Client: The site on small ribosomal subunit protein bS6, from a SAR202 cluster bacterium, is mostly strands, with leucines and a tryptophan lying among glutamates and arginines. How can a nanobody cover the greasy side chains while satisfying the charged ones?

Target: MPREREYELLMVLSPALDEAGSSKAVENVHKLISDRGGNLTAQEDWGLKRLAYPLRDFREGNYHLARFTIEVGQLRDLEASLRLREEVLRHLLTRVEA

Starting nanobody: QVQLVEYGGGSVQAGGYLRLSCVASGSISRIKAMGWYRQAPGKERELVASIYLDFLIIYADSVKGRFTISRDNAKNTVYLQMNSLKPEDTAVYYCAANFTLTNPMRYWGQGTQVTVSS

Consultant: It needs both nonpolar packing and well-placed polar partners, since burying an unpaired charge is costly. Every structure and binding effect here is computed, not measured. Numbering is sequential along each chain, with no antibody scheme. Each variant is compared with the parent sequence, meaning the best design so far.

Client: With L56H in CDR2 and T102S in CDR3, does the binder become less sticky?

Consultant: No, it is predicted to become stickier, and both replacements are kept. Leu56 lies against the target's Trp46 and Tyr63; histidine gives up Trp46 but adds a hydrogen bond to Tyr63. Ser102 keeps only threonine's bond to target Arg67, losing Glu8, Glu44 and Leu65. Histidine's polar ring may suit the tyrosine hydroxyl, but neither replacement can be credited separately.

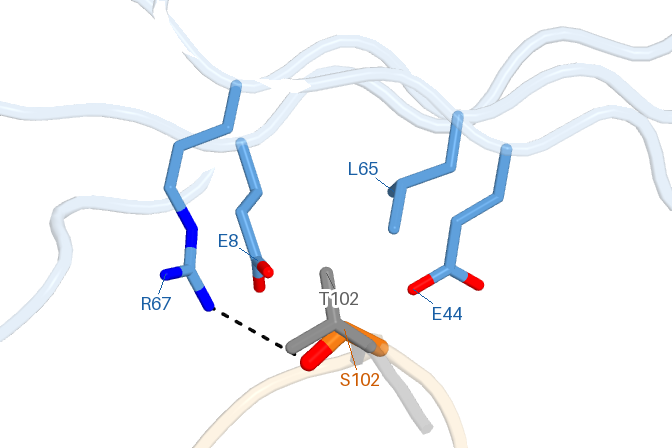
T102S, with the old side chain gray, the new one orange, and target Glu8, Glu44, Leu65 and Arg67 blue. The close-ups each come from a single predicted structure, whose polar contacts are dashed; the discussion ignores those that don't recur across predictions.

Client: Would swapping the parent sequence for the L101K, S102F variant improve our hit?

Consultant: No, a large predicted setback. Leu101 touches the target's Glu8, Leu65, Leu92 and Thr94, and Ser102 bonds to its Arg67. The variant has no reliable placement. A charge among leucines or a bulky ring at a polar spot could be responsible.

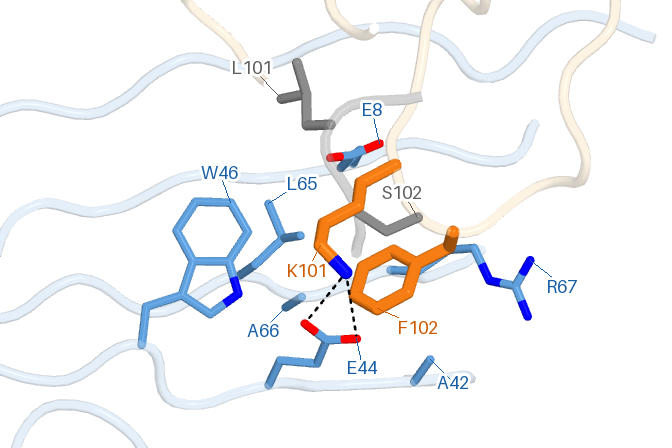
L101K and S102F, with target Glu8, Glu44, Trp46, Leu65 and Arg67.

Client: Is the Y52V variant a weaker or stronger partner?

Consultant: Weaker, the prediction suggests. Tyr52 in CDR2 rests against target Trp46, whereas valine meets target Leu10 instead. The binder's Leu53 and Leu101 also leave target Leu92. A small branched side chain probably cannot replace contact between aromatic rings.

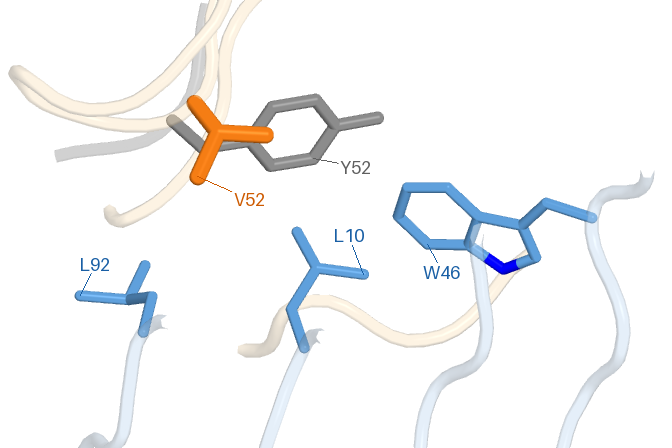
Y52V, with target Leu10, Trp46 and Leu92.

Client: Does R30Y with L101R damage the interface?

Consultant: Yes, predicted binding suffers greatly, and no dependable arrangement emerges. In the parent sequence, Arg30 of CDR1 only grazes target Glu97 and Ala98, while Leu101 sits against target leucines. Charge at 101 is again suspect, though the replacements are not separated.

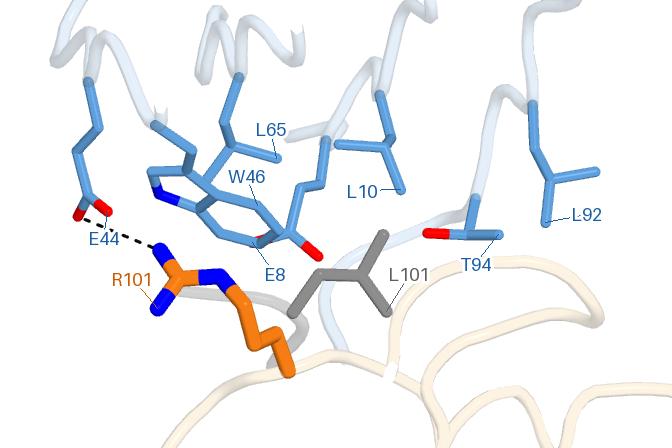
L101R, with target Glu8, Leu65, Leu92 and Thr94.

Client: Where does Y52I stand relative to the parent sequence?

Consultant: Behind it in predicted binding. Isoleucine still touches target Trp46, and the binder's Phe55 and Leu101 gain contacts with target Arg90 and Leu10, respectively. The contacts do not explain the loss; perhaps tyrosine's flat ring fits tryptophan better.

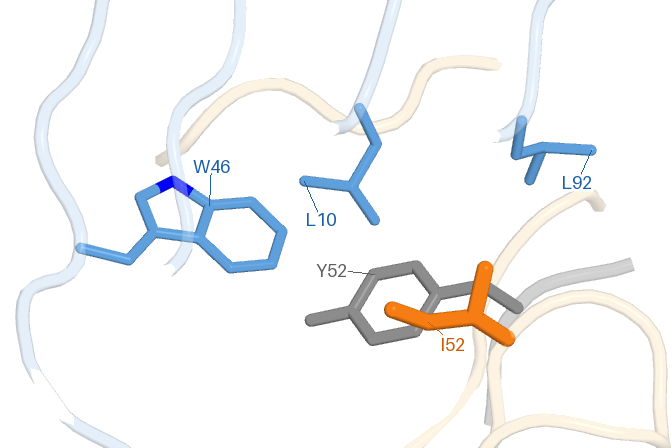
Y52I, with target Leu10, Trp46 and Leu92.

Client: True or false: T100Y would favor binding.

Consultant: True, as modelled, and it joins the parent sequence. Thr100 in CDR3 hardly reaches the target's Glu8, Arg67 and Val96, while tyrosine settles against them all. Its ring plausibly fills a gap, covering valine and the carbon stems of the charged residues. Nearby, binder Ser102 gains a backbone bond to Glu8, although Leu101 loses target Leu65 and Leu92.

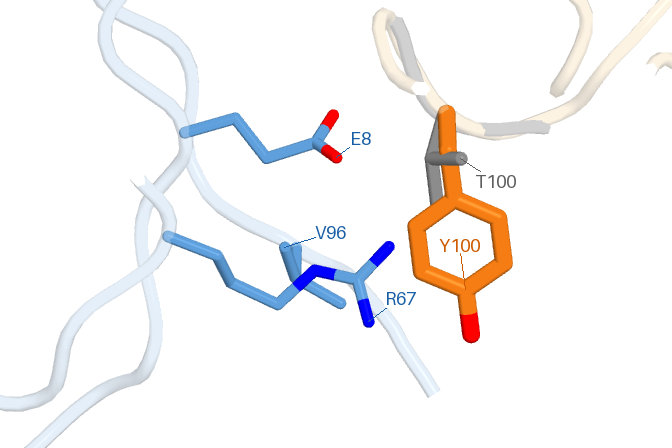
T100Y, with target Glu8, Arg67 and Val96.

Client: With Y52H and H56L, does the binder become less sticky?

Consultant: Yes, far less sticky by prediction. His52 keeps tyrosine's contact with target Trp46. Leucine at 56 touches the target's Trp46 and Tyr63 but cannot make the hydrogen bonds that His56 now forms with Tyr63 and Arg90. Those bonds may matter, but His52 could share the blame.

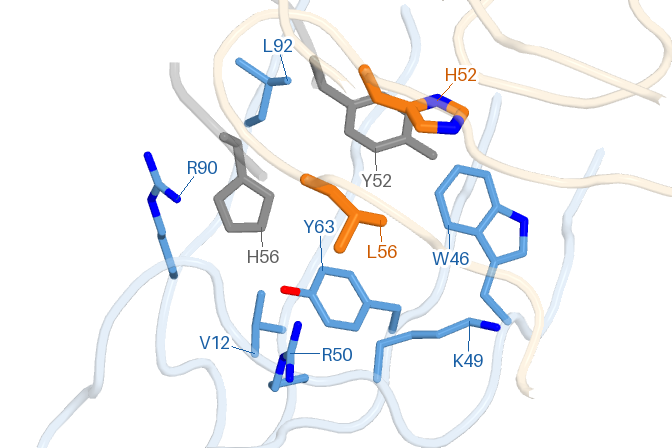
H56L and Y52H, with target Trp46, Tyr63, Arg90 and Leu92.

Client: Would adopting Y52I improve our hit now that Tyr100 is present?

Consultant: No, the computed setback is large. Contact with target Trp46 again survives, but binder Leu53 loses target Thr94, and His56 loses target Leu92. Isoleucine falls short in both backgrounds, suggesting that greasiness alone is insufficient here.

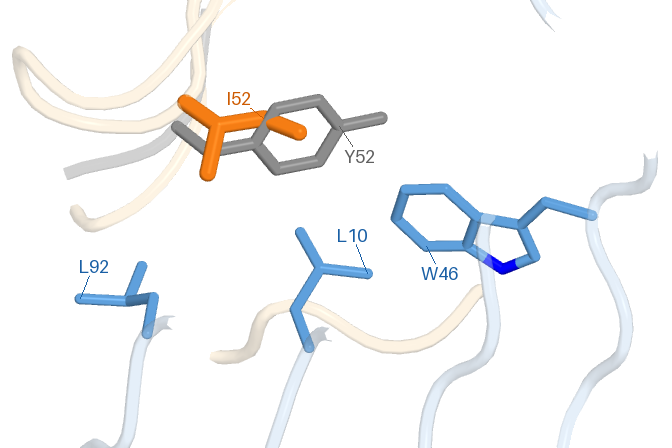
Y52I, with target Leu10, Trp46 and Leu92.

Client: Is the F55V variant a weaker or stronger partner?

Consultant: Weaker, it appears from the model. Phe55 in CDR2 leans on target Leu92. With valine the binder shifts, placing that position by the target's Trp46, Lys49 and Tyr63, and binder Leu53 leaves Leu92 and Thr94. The larger ring may help hold the loop in register.

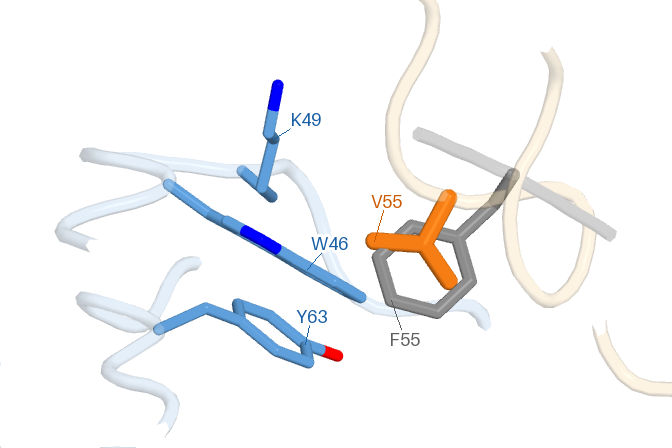
F55V, with the old binder laid onto the new pose beside target Trp46, Lys49 and Tyr63.

Client: Do I57D and Y100F damage the interface?

Consultant: Yes, binding is expected to suffer badly. Asp57 in CDR2 still meets target Ala52, putting a charge where isoleucine offers a nonpolar surface. Phe100 keeps target Glu8 and Val96 but loses Arg67, and binder His56 loses its bond to target Tyr63. Either the added charge or the missing hydroxyl could be costly.

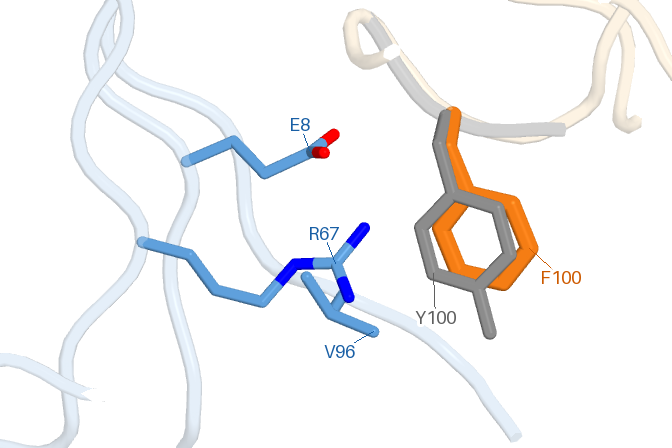
Y100F, with target Glu8, Arg67 and Val96.

Client: Where does K32Y stand against the parent sequence?

Consultant: Far behind in the prediction, with no trustworthy binding geometry. Lys32 in CDR1 hydrogen-bonds to the target's Thr94 and the backbone of its Arg95. A rigid tyrosine presumably cannot reproduce what the flexible, amine-tipped chain does there.

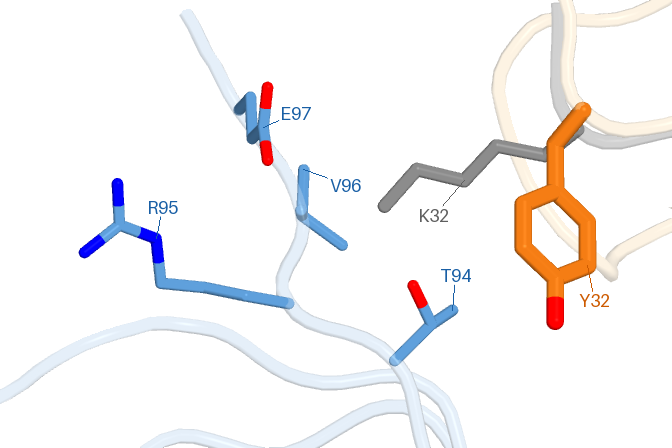
K32Y, laid onto the earlier design's pose, with target Thr94, Arg95, Val96 and Glu97.

Client: True or false: F99V would favor binding.

Consultant: False; it is predicted to disfavor binding strongly. Neither residue at this CDR3 position makes lasting contact with the target, yet binder Lys32 loses its bond to target Thr94, and Tyr59 leaves target Ala52. Phe99 may support the loops from within, though direct contacts cannot explain the result.

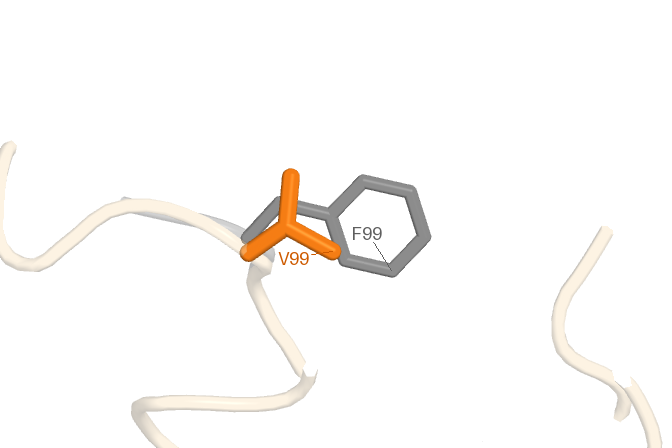
F99V, with no target residue close enough to be drawn.

Client: With Y52F and Y100M, is the binder less sticky?

Consultant: Yes, less sticky as computed. Phe52 retains target Trp46, and Met100 retains target Glu8, Arg67 and Val96, although binder Leu53 loses target Thr94. Such similar contacts explain little. Either tyrosine may contribute through its hydroxyl or its exact shape.

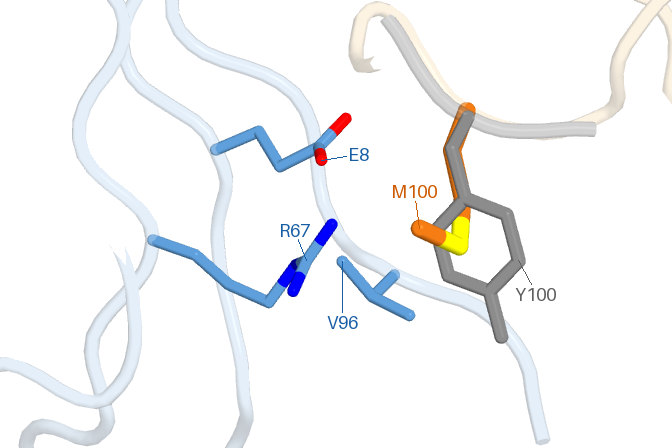
Y100M, with target Glu8, Arg67 and Val96.

Client: Would switching to the Y52K, L101R variant improve our hit?

Consultant: No, a severe setback is predicted, and the binder cannot be placed with confidence. Tyr52 normally covers target Trp46, while Leu101 lies against target Glu8 and Thr94. Both become long, positively charged residues that are probably costly to bury, even near a glutamate.

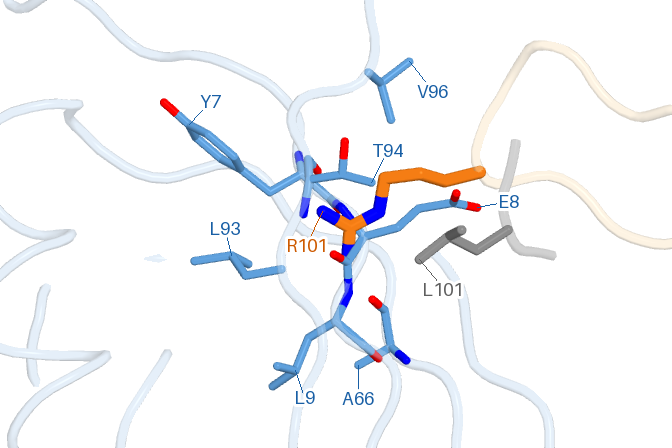
L101R, laid onto the earlier design's pose, with target Glu8, Leu93, Thr94 and Val96.

Client: Is the Y59E, M105F variant a weaker or stronger partner?

Consultant: Stronger, the model indicates, and both are carried forward. Tyr59 in CDR2 touches target Ala52. Glutamate keeps that contact and adds a salt bridge and a backbone-to-backbone hydrogen bond with target Arg50, which binder Asp61 no longer touches. Position 105 in CDR3 has no persistent target contact either way. Charge pairing is the visible explanation, but Phe105 may contribute indirectly.

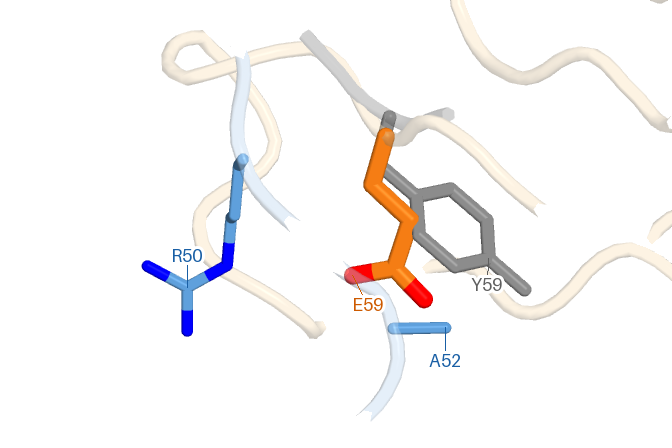
Y59E, with target Arg50 and Ala52.

Client: Does L53V damage the interface?

Consultant: Yes, modelled binding suffers. Leu53 in CDR2 spans target Leu92 and Thr94, while the shorter valine reaches only Leu92. Binder Lys32 also loses its bonds to target Thr94 and Arg95. A new salt bridge from binder Asp54 to target Arg90 apparently cannot compensate.

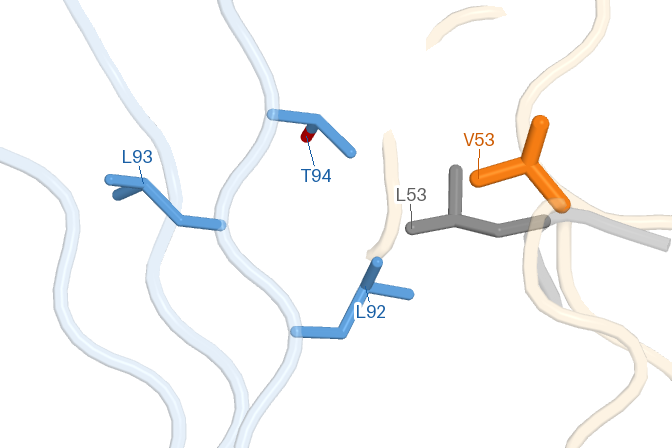
L53V, with target Leu92, Leu93 and Thr94.

Client: Where does the H56D, I58F variant stand?

Consultant: Far behind the parent sequence in predicted binding. Asp56 forms a salt bridge with target Arg90 but gives up histidine's contacts with Tyr63 and Leu92. Ile58 touches the target's Trp46, Lys49 and Tyr63, whereas phenylalanine keeps only Lys49. Binder Glu59 also loses its backbone bond to target Arg50. The poorer fit seems to outweigh the new charge pair.

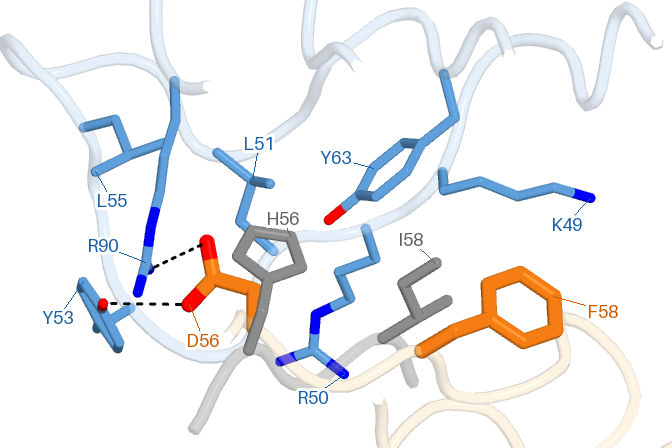
H56D and I58F, with target Lys49, Arg50, Tyr63 and Arg90.

Client: Which design is best overall?

Consultant: The one carrying L56H, Y59E, T100Y, T102S and M105F. It is predicted to bind far better than the start, with a confidently modelled interface.

Final sequence: QVQLVEYGGGSVQAGGYLRLSCVASGSISRIKAMGWYRQAPGKERELVASIYLDFHIIEADSVKGRFTISRDNAKNTVYLQMNSLKPEDTAVYYCAANFYLSNPFRYWGQGTQVTVSS

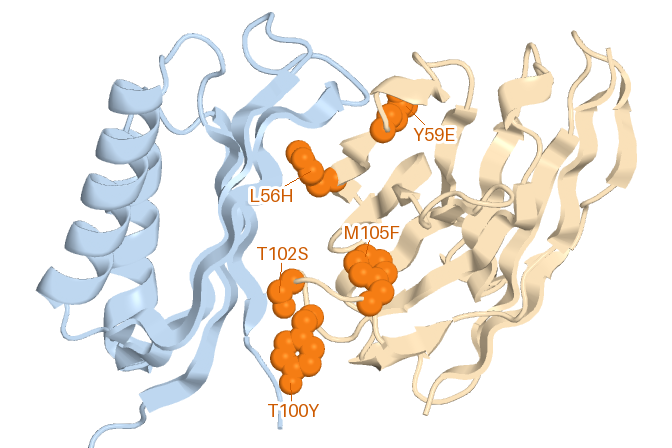
The final complex, with the target pale blue, the binder pale orange, and side chains that differ from the start as orange spheres.

Client: What does this target want from a binder?

Consultant: The predictions favor close packing interspersed with specific polar bonds. In CDR2, that means Tyr52 and Ile58 against target Trp46, Leu53 and Phe55 against target Leu92, and Ile57 beside target Ala52. His56 supplies hydrogen bonds to target Tyr63 and Arg90, and acidic Glu59 pairs with target Arg50.

In CDR3, they favor Tyr100 across the target's Glu8, Arg67 and Val96, followed by nonpolar Leu101 and small, polar Ser102, whose backbones both bond to Glu8. In CDR1, Lys32 holds the target strand at Thr94 and Arg95. The evidence is clearest for binder positions 32, 52, 53, 55, 99 and 100, where single replacements isolate the effect.

The predictions disfavor shrinking Leu53, Phe55 or the noncontacting Phe99 to valine, making position 52 aliphatic, or putting tyrosine at 32. Every variant with a positive charge at 101 also fares badly, though each carries a second replacement. A new salt bridge appears worthwhile only when the surrounding packing and hydrogen bonds survive.